# Side-chain replacements in a nanobody against a bacterial response regulator

The target was a bacterial response regulator: MANLLVIDDEESIRFSFSKFLTAEGHKVLTAKDYREALTRMDEAEFELILADIFLGDGWGIDILREVMRRNLKTRVIIMTAYPSAETLQDSFRMHAVDYLVKPLKQDGLIHSVNKALQI

The starting nanobody, numbered sequentially like the target, was: QVQLVESGGALVQPGGSLRLSCAASGFTSKNYLMRWYRQAPGKEREWVAGMLGDGDRTSYEDSVKGRFTISRDDARNTVYLQMNSLKPEDTAVYYCNVLSVLDYWGQGTQVTVSS

Predicted structure:
């Protein structure tokens, strides 16, 4: 059981990921953009955040920076449909625990979350 | 118990090479994002190199790109850092890590590049 935040601008992603992870026994909140993600982070603590890299009003990498700035223990997985050398480097530099290329199937999502929480 | 043990650090001259090893136990390292950090005296620990669990994608801090190479031997559950063209500014204690959420640091291995 963990508190999870899923940040993605696509409603279908937020819905399906929330459904899959809740079925695994987690408490899942969602955010559609960077501003909403900050509001969620102000209101609750999360063991793991899954953040899409492109959020319309900001960048998923900025979530990593915010976790560092607040000195949180929260682990962050970066997700992207458009992997690049630059975003991978930024993810490593900002200490993301994983970097996943979308699309993700249910089993792949659950596996990645379990890895990120298990250690 | 998850354990990471770094080795291979030594004193070398500028321009020299070393290969560092990170032996993992208590988990299968190929399933995880693995990375190397270093910490010079009086400085914060900094990320140096990383490898995704699929083994195909690697990334490096700009100051070491082209000189350092991260690799993995799955049979030995060991991650390596090949360091070439070493410079005095590479002097640091080197650590490997899984999940950069910092509960699993070893003692590290000292690399000293001395003119």
């Amino acid at each position: 059981m963990a508190n999870l935040l899923v940040i993605d601008d696509e409603e279908s992603i937020r819905f399906s990921f929330s459904k899959f992870l809740t079925a695994e026994g987690h408490k899942v909140l969602t955010a559609k953009d960077y501003r909403e993600a900050l509001t969620r982070m102000d209101e609750a603590e999360f063991e793991l955040i899954l953040a899409d890299i492109f959020l319309g009003d900001g960048w998923g990498i900025d979530i990593l920076r915010e976790v560092m700035r607040r000195n949180l223990k929260t682990r962050v997985i970066i997700m992207t449909a458009y992997p690049s050398a630059e975003t991978l480097q930024d993810s490593f530099r900002m200490h993301a625990v994983d970097y996943l290329v979308k699309p993700l199937k249910q089993d792949g999502l659950i596996h990645s979350v379990n890895k990120a929480l298990q250690i | 118990q998850v354990q990471l043990v770094e080795s291979g650090g030594a004193l070398v001259q500028p321009g020299g090479s070393l290969r560092l090893s990170c032996a993992a136990s208590g988990f299968t390292s190929k399933n995880y994002l693995m990375r190397w950090y270093r910490q010079a005296p009086g400085k914060e620990r900094e990320w140096v190199a990383g490898m995704l669990g699929d083994g195909d994608r690697t990334s490096y801090e700009d100051s070491v790109k082209g000189r350092f190479t991260i690799s993995r031997d799955d049979a030995r559950n060991t991650v390596y850092l090949q360091m070439n063209s070493l410079k005095p500014e590479d002097t640091a204690v080197y650590y490997c890590n899984v999940l950069s959420v910092l509960d699993y640091w070893g003692q590290g291995t000292q690399v000293t590049v001395s003119s």

All structures and binding outcomes here were computed, not measured.

1. The first mutant had tryptophan in place of the binder's Asn31, a CDR1 residue whose backbone hydrogen-bonded to target Lys115. Modeling suggested that it lost much of its affinity. No reliable binding pose emerged, perhaps because the large indole ring was hard to fit beside that lysine. The starting design remained the template.

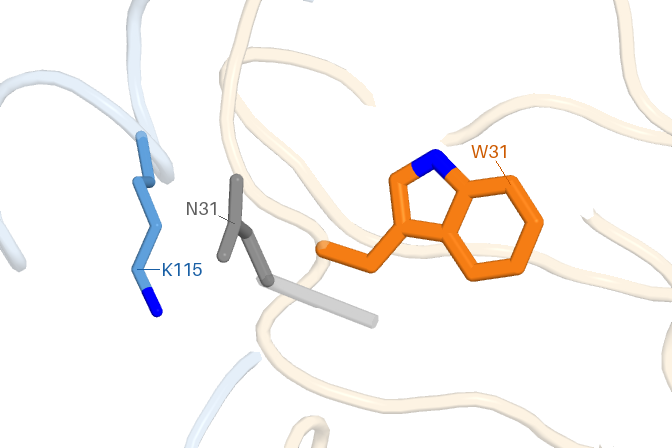
Tryptophan in place of Asn31 near target Lys115, overlaid on the template's pose, with the old side chain gray, the new one orange and target residues blue. In every panel, a dashed line is a polar contact in that particular model; the discussion ignores those that don't recur across predictions.

2. Phenylalanine went in place of both Met34 in CDR1, which grazed target Phe92, and Tyr104 in CDR3, which lay against target Ile119. This mutant was predicted to hold the target far less firmly. It could not be placed with confidence, leaving open whether the extra bulk at 34 or the missing hydroxyl at 104 was responsible.

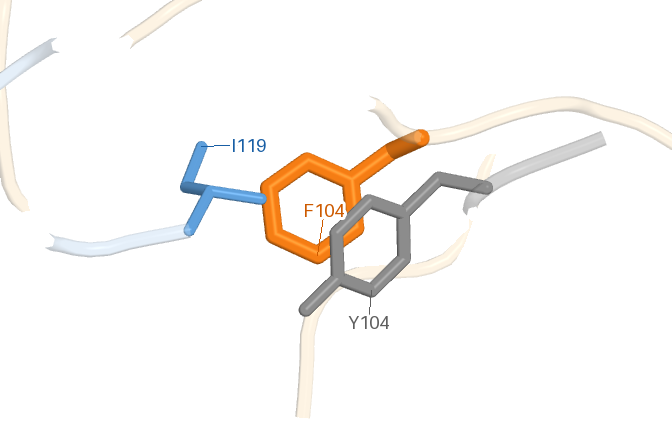
Phenylalanine in place of Tyr104 beside target Ile119, overlaid on the template's pose.

3. Next came glutamate in place of Met34, at the fringe of target Phe92, and phenylalanine in place of Val101, a CDR3 residue resting on target Arg75. Predicted affinity fell sharply relative to the template, and the pose was uncertain. Position 34 usually points into a nanobody's core, where a charge would be costly, though the new ring could also have crowded the interface.

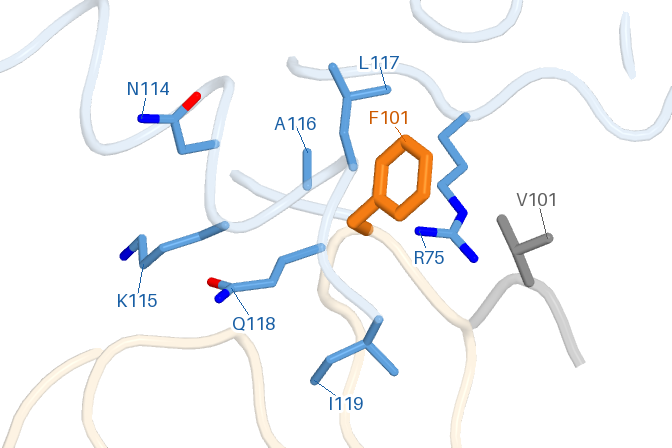
Phenylalanine in place of Val101, overlaid on the template's pose, with target Arg75 and Asn114 through Ile119.

4. This mutant had only glycine in place of Ser59, a CDR2 residue nestled against target Leu88 and Phe92. The expected effect on affinity was strongly detrimental, with no dependable model of the complex. Small as serine is, removing it may have left a gap against these hydrophobic residues or made the binder's backbone too flexible.

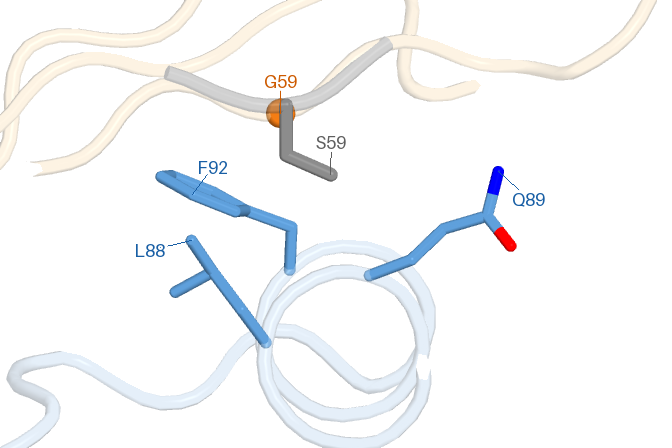
Glycine in place of Ser59, overlaid on the template's pose, with target Leu88, Gln89 and Phe92.

5. Histidine in place of Leu33 was paired with leucine in place of Val98. The CDR1 leucine had touched target Phe92 and Asp98, and the CDR3 valine target Ile119. The modeled complex showed severely impaired binding and no trustworthy pose. Either the rigid, polar imidazole or the longer side chain at 98 could have spoiled the fit.

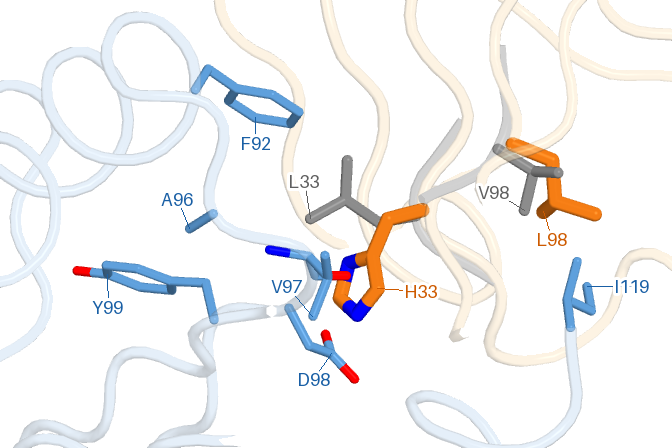
Histidine in place of Leu33 and leucine in place of Val98, overlaid on the template's pose, with target Phe92, Asp98 and Ile119.

6. Proline went in place of Arg57, which reached from CDR2 to target Pro83, and isoleucine in place of the binder's Val98, next to target Ile119. Modeling suggested a large loss of affinity and gave no convincing arrangement. Proline may have distorted CDR2, but both mutants that enlarged residue 98 had now fared badly, so tight space there was also possible.

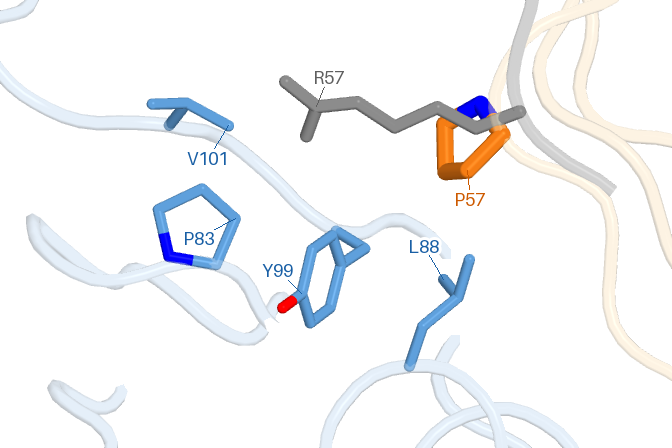
Proline in place of Arg57, overlaid on the template's pose, with target Pro83, Leu88, Tyr99 and Val101.

7. Here methionine stood in place of Leu52, a CDR2 residue in contact with target Leu88 and Tyr99, and phenylalanine in place of Tyr104, beside target Ile119. The binder was predicted to grip much more weakly, with no reliable pose. Methionine might have been too long, although the replacement at 104, shared with the second mutant, could equally have been the cause.

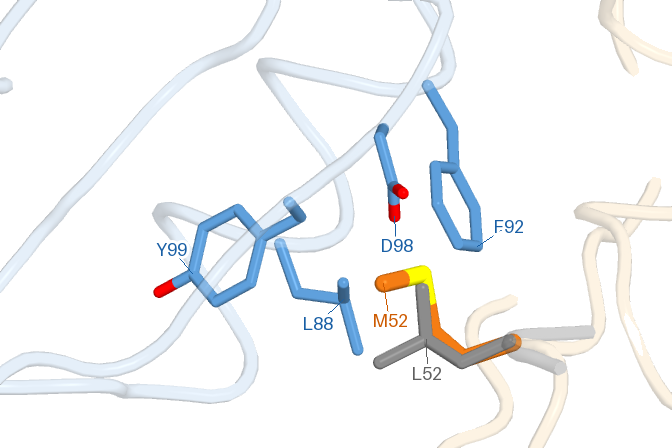
Methionine in place of Leu52, with target Leu88, Phe92, Asp98 and Tyr99.

8. This mutant carried tryptophan in place of Arg35, which hydrogen-bonded from CDR1 to the backbone of target Ala96, and arginine in place of Ser59, against target Leu88 and Phe92. Computed affinity dropped far below the template's, and the docking was unresolved. Tryptophan cannot mimic arginine's flexible reach, and a long, charged residue at 59 probably suited its hydrophobic neighbors poorly.

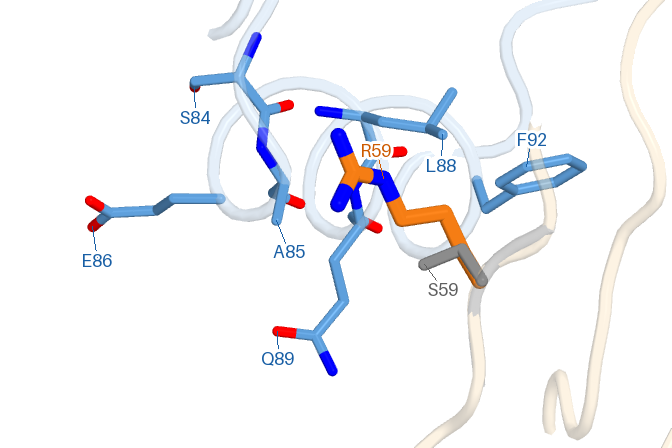
Arginine in place of Ser59, overlaid on the template's pose, with target residues including Leu88, Gln89 and Phe92.

9. Tyrosine in place of Ser59, by target Leu88 and Phe92, came with alanine in place of Ser100, a CDR3 residue touching target His95. The predicted effect was highly unfavorable, and no credible pose was found. Together with the glycine and arginine mutants, this suggested a narrow size tolerance at 59, though the alanine's share could not be separated.

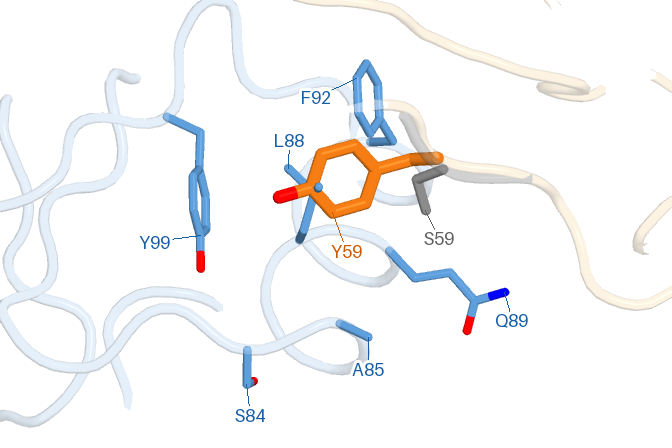
Tyrosine in place of Ser59, overlaid on the template's pose, with target residues including Leu88, Phe92 and Tyr99.

10. The sole replacement here was threonine in place of Leu52, which had leaned on target Leu88 and Tyr99. The complex showed improved binding in the prediction. Thr52 rested against target Phe92 instead, while the binder's Arg35 gained hydrogen bonds to the backbone of target Ser91 and Phe92 and contact with His95. The binder's Arg57 let go of target Pro83. A shorter side chain plausibly let this face settle closer around Phe92. This mutant became the template.

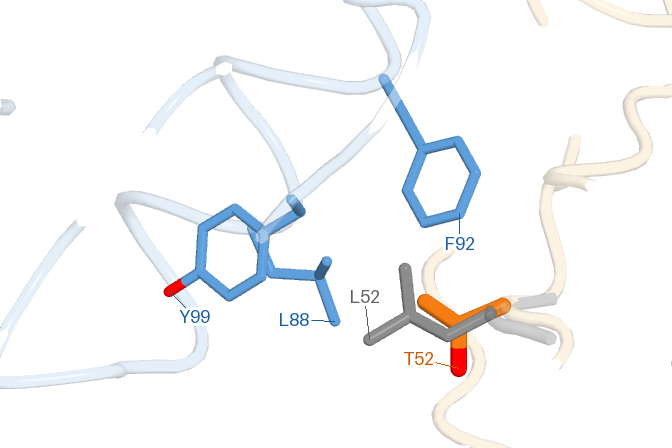
Threonine in place of Leu52, with target Leu88, Phe92 and Tyr99.

11. In CDR1, leucine went in place of Tyr32, which lay along target Lys115 and Ile119, and valine in place of Leu33, which met target Phe92, Val97 and Asp98. Modeling suggested that affinity fell steeply, and the pose became uncertain. Losing tyrosine's broad ring may have cost packing, or valine's branch near the backbone may have fitted awkwardly.

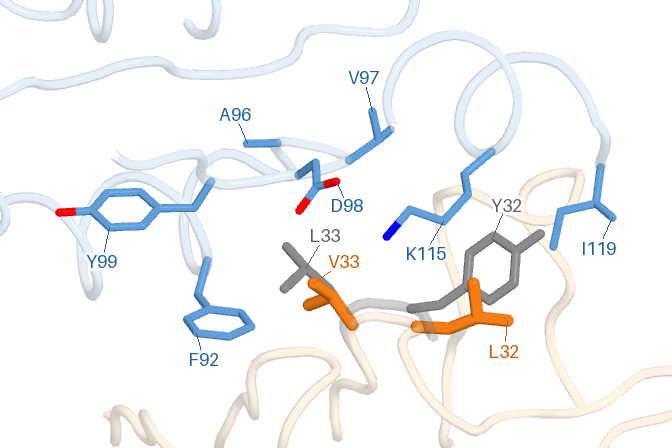
Leucine in place of Tyr32 and valine in place of Leu33, overlaid on the template's pose, with target Phe92, Asp98, Lys115 and Ile119.

12. The next mutant had isoleucine in place of the binder's Thr52, which rested on target Phe92. It was expected to hold the target far less firmly and could not be positioned reliably. Isoleucine branches as threonine does, but is larger and has no hydroxyl. With threonine also outperforming leucine, the position appeared to prefer something small or partly polar.

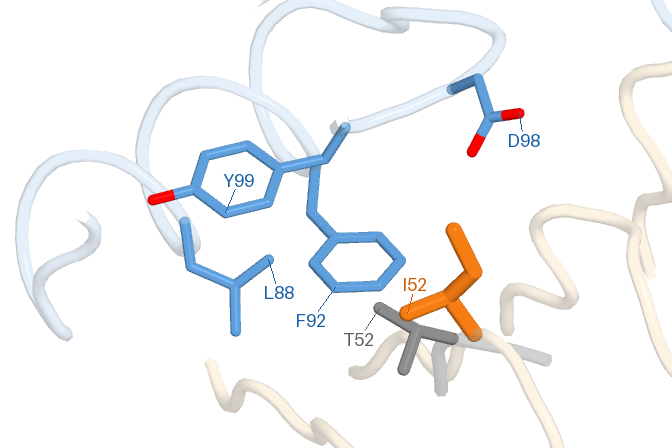
Isoleucine in place of Thr52, overlaid on the template's pose, with target Leu88, Phe92, Asp98 and Tyr99.

13. Tyrosine went in place of both Leu33, against target Phe92, Val97 and Asp98, and Met51, a CDR2 residue that only brushed Phe92. Predicted affinity was much lower than the template's, without a dependable pose. The added rings probably overfilled the interface or disturbed the binder's own packing.

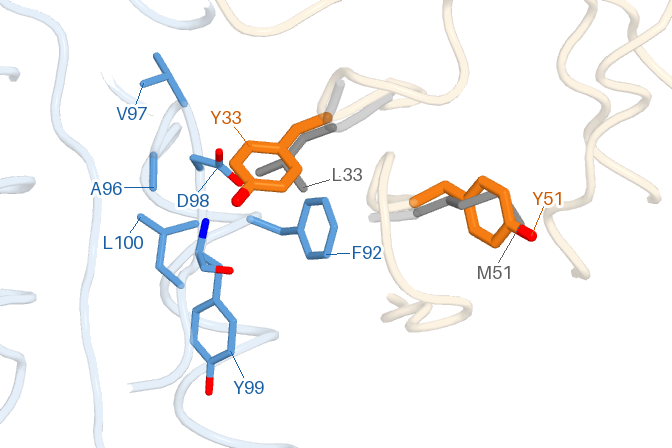
Tyrosines in place of Leu33 and Met51, overlaid on the template's pose, with target Phe92 and Ala96 through Leu100.

14. Glutamate in place of Leu33, near target Phe92, Val97 and Asp98, was combined with phenylalanine in place of Arg35. That arginine had touched target Phe92 and His95 and hydrogen-bonded to the backbone of Ser91, Phe92 and Ala96. The computed effect was very damaging, leaving no clear pose. Phenylalanine's side chain cannot donate those bonds, and glutamate may have been repelled by target Asp98.

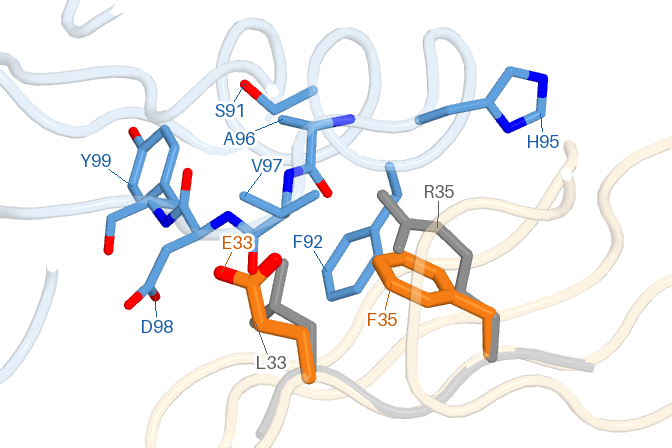
Glutamate in place of Leu33 and phenylalanine in place of Arg35, overlaid on the template's pose, with target Ser91, Phe92, Ala96 and Asp98.

15. Alanine went in place of both Leu33, still against target Phe92, Val97 and Asp98, and Ser100, now only skimming target His95. The modeled complex showed improved binding, and this mutant became the template. Ala33 touched just Asp98, while Ala100 lay against target Ala116 and Ile119 and hydrogen-bonded through its backbone to Arg75. The binder's Gly53 gained a backbone hydrogen bond to target Asp98, and its Arg57 regained Pro83. Its Arg35 gave up the Ser91 and Phe92 bonds and the His95 contact, but bonded to the backbone of target Val97. Smaller side chains may have let the loops approach more closely, although neither alanine was tested alone.

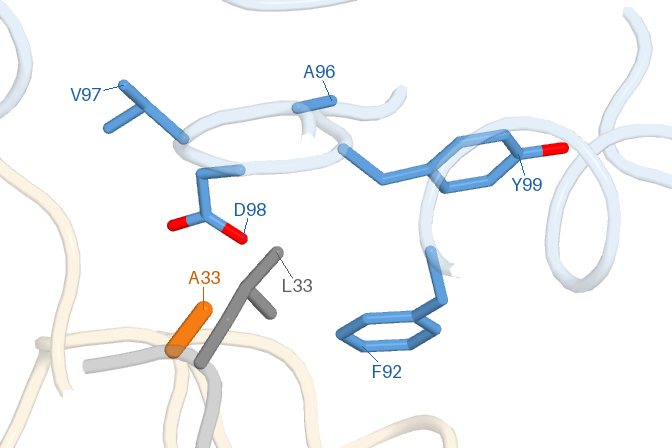
Alanine in place of Leu33, with target Phe92 and Ala96 through Tyr99.

16. Glutamate in place of Asn31 accompanied isoleucine in place of Val101. The asparagine had touched target Lys115 and bonded to it through its backbone; the valine had touched target Leu117 and made backbone hydrogen bonds with Arg75 and Ala116. Modeling suggested a gain in affinity. Those backbone bonds all survived, while Glu31 added a hydrogen bond to target His111 and Ile101 also reached target Glu47. The binder's Arg57, Tyr104 and Trp105 lost interactions with target Leu88, Ile119 and His95, respectively. The extra reach of either new side chain could explain the gain, and both were carried into the new template.

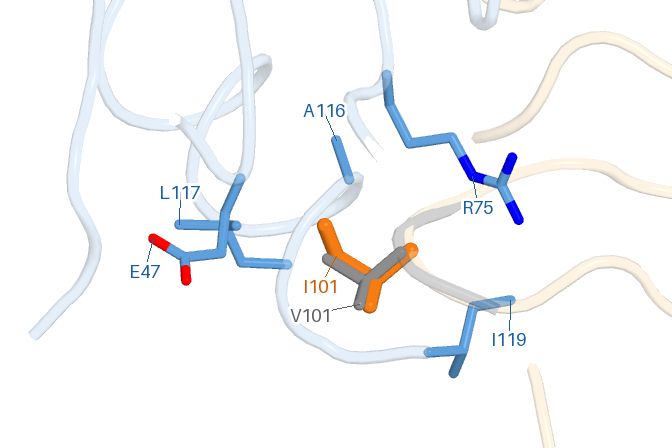
Isoleucine in place of Val101, with target Glu47, Arg75, Ala116, Leu117 and Ile119.

17. This mutant had histidine in place of Phe27, a CDR1 residue against target Ile119, and proline in place of Ala100, which touched target Ala116 and Ile119 and bonded to Arg75. Its predicted hold was much weaker. His27 only grazed target Gln118, and Pro100 lay on His95, without the Arg75 bond. Despite some new contacts nearby, the binder's Glu31 and Tyr32 lost their hydrogen bonds to target Lys115, and Thr52 left Phe92. Proline may have reshaped CDR3, while histidine probably covered Ile119 poorly.

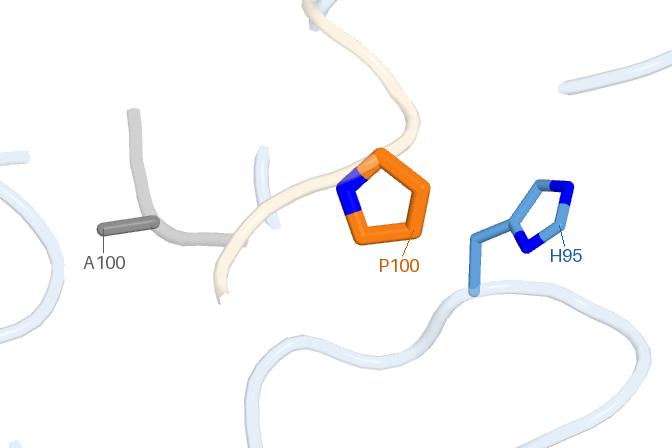
Proline in place of Ala100 near target His95, with the template overlaid on the mutant's pose.

18. Arginine went in place of both Glu31, hydrogen-bonded to target His111 and Lys115, and Tyr32, which lay on Lys115 and Ile119 and bonded to the lysine's backbone. Computed affinity decreased greatly. Arg31 made only glancing contact with its former partners. Arg32 kept its Lys115 interactions and bonded to target Gln118, but left Ile119, as did the binder's Phe27. The binder gained a salt bridge from Asp103 to target Lys73 but lost one from Asp62 to Arg93. Positive charge near Lys115 and poorer coverage of Ile119 probably outweighed the gains.

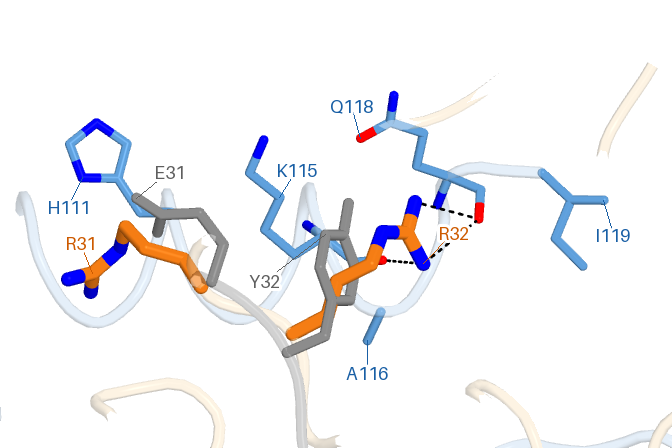
Arginines in place of Glu31 and Tyr32, with target His111, Lys115, Ala116, Gln118 and Ile119.

19. This mutant had isoleucine in place of Glu31, which hydrogen-bonded to target His111 and, through its backbone, to Lys115. The expected effect was strongly detrimental, with no reliable pose. Isoleucine's side chain cannot bond to His111. Like the tryptophan and arginine mutants, this suggested a preference for a hydrogen-bond acceptor at 31.

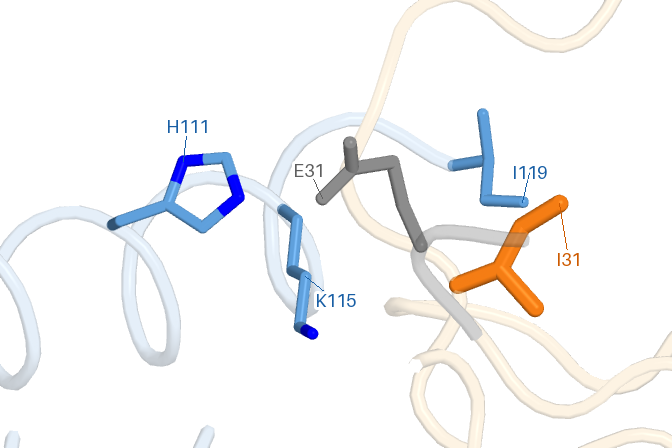
Isoleucine in place of Glu31, overlaid on the template's pose, with target His111, Lys115 and Ile119.

The best design overall was mutant 16, which combined Glu31, Ala33, Thr52, Ala100 and Ile101. It had a confidently modeled interface and was predicted to bind far better than the starting nanobody.

Its sequence was: QVQLVESGGALVQPGGSLRLSCAASGFTSKEYAMRWYRQAPGKEREWVAGMTGDGDRTSYEDSVKGRFTISRDDARNTVYLQMNSLKPEDTAVYYCNVLAILDYWGQGTQVTVSS

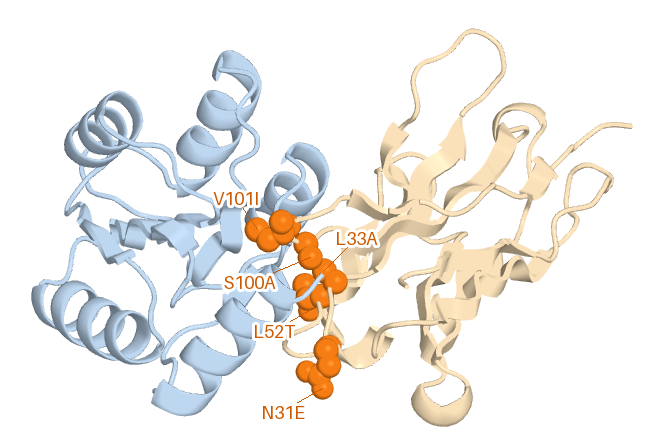
The final complex, with the target pale blue, the binder pale orange and the side chains that differ from the start shown as orange spheres.

Around target Phe92 and Asp98, the predictions favored compact binder side chains: threonine at 52, serine at 59 and, on paired evidence, alanine at 33. They also favored keeping Arg35, which bonded to the backbone of target Ala96 and Val97. The framework supported this patch, with Tyr37 bonding to target His95, Trp47 lying over Gln89, Phe92 and Arg93, and Glu61 and Asp62 forming salt bridges to Arg93. These framework residues were never varied.

At the target's C-terminal end, the favored design surrounded Ile119 with the binder's Val2, Phe27, Tyr32 and Tyr104, and offered glutamate at 31 to target His111. In CDR3, a small residue at 100 and an aliphatic one at 101 accompanied backbone hydrogen bonds to target Arg75 and Ala116.

The predictions most clearly disfavored tryptophan or isoleucine at binder position 31, isoleucine at 52 and glycine at 59, each tested alone. Paired replacements also argued, less conclusively, against bulk at 33, 59 and 98, aromatic rings at 35, proline at 57 or 100, phenylalanine at 104 and positive charge facing target Lys115.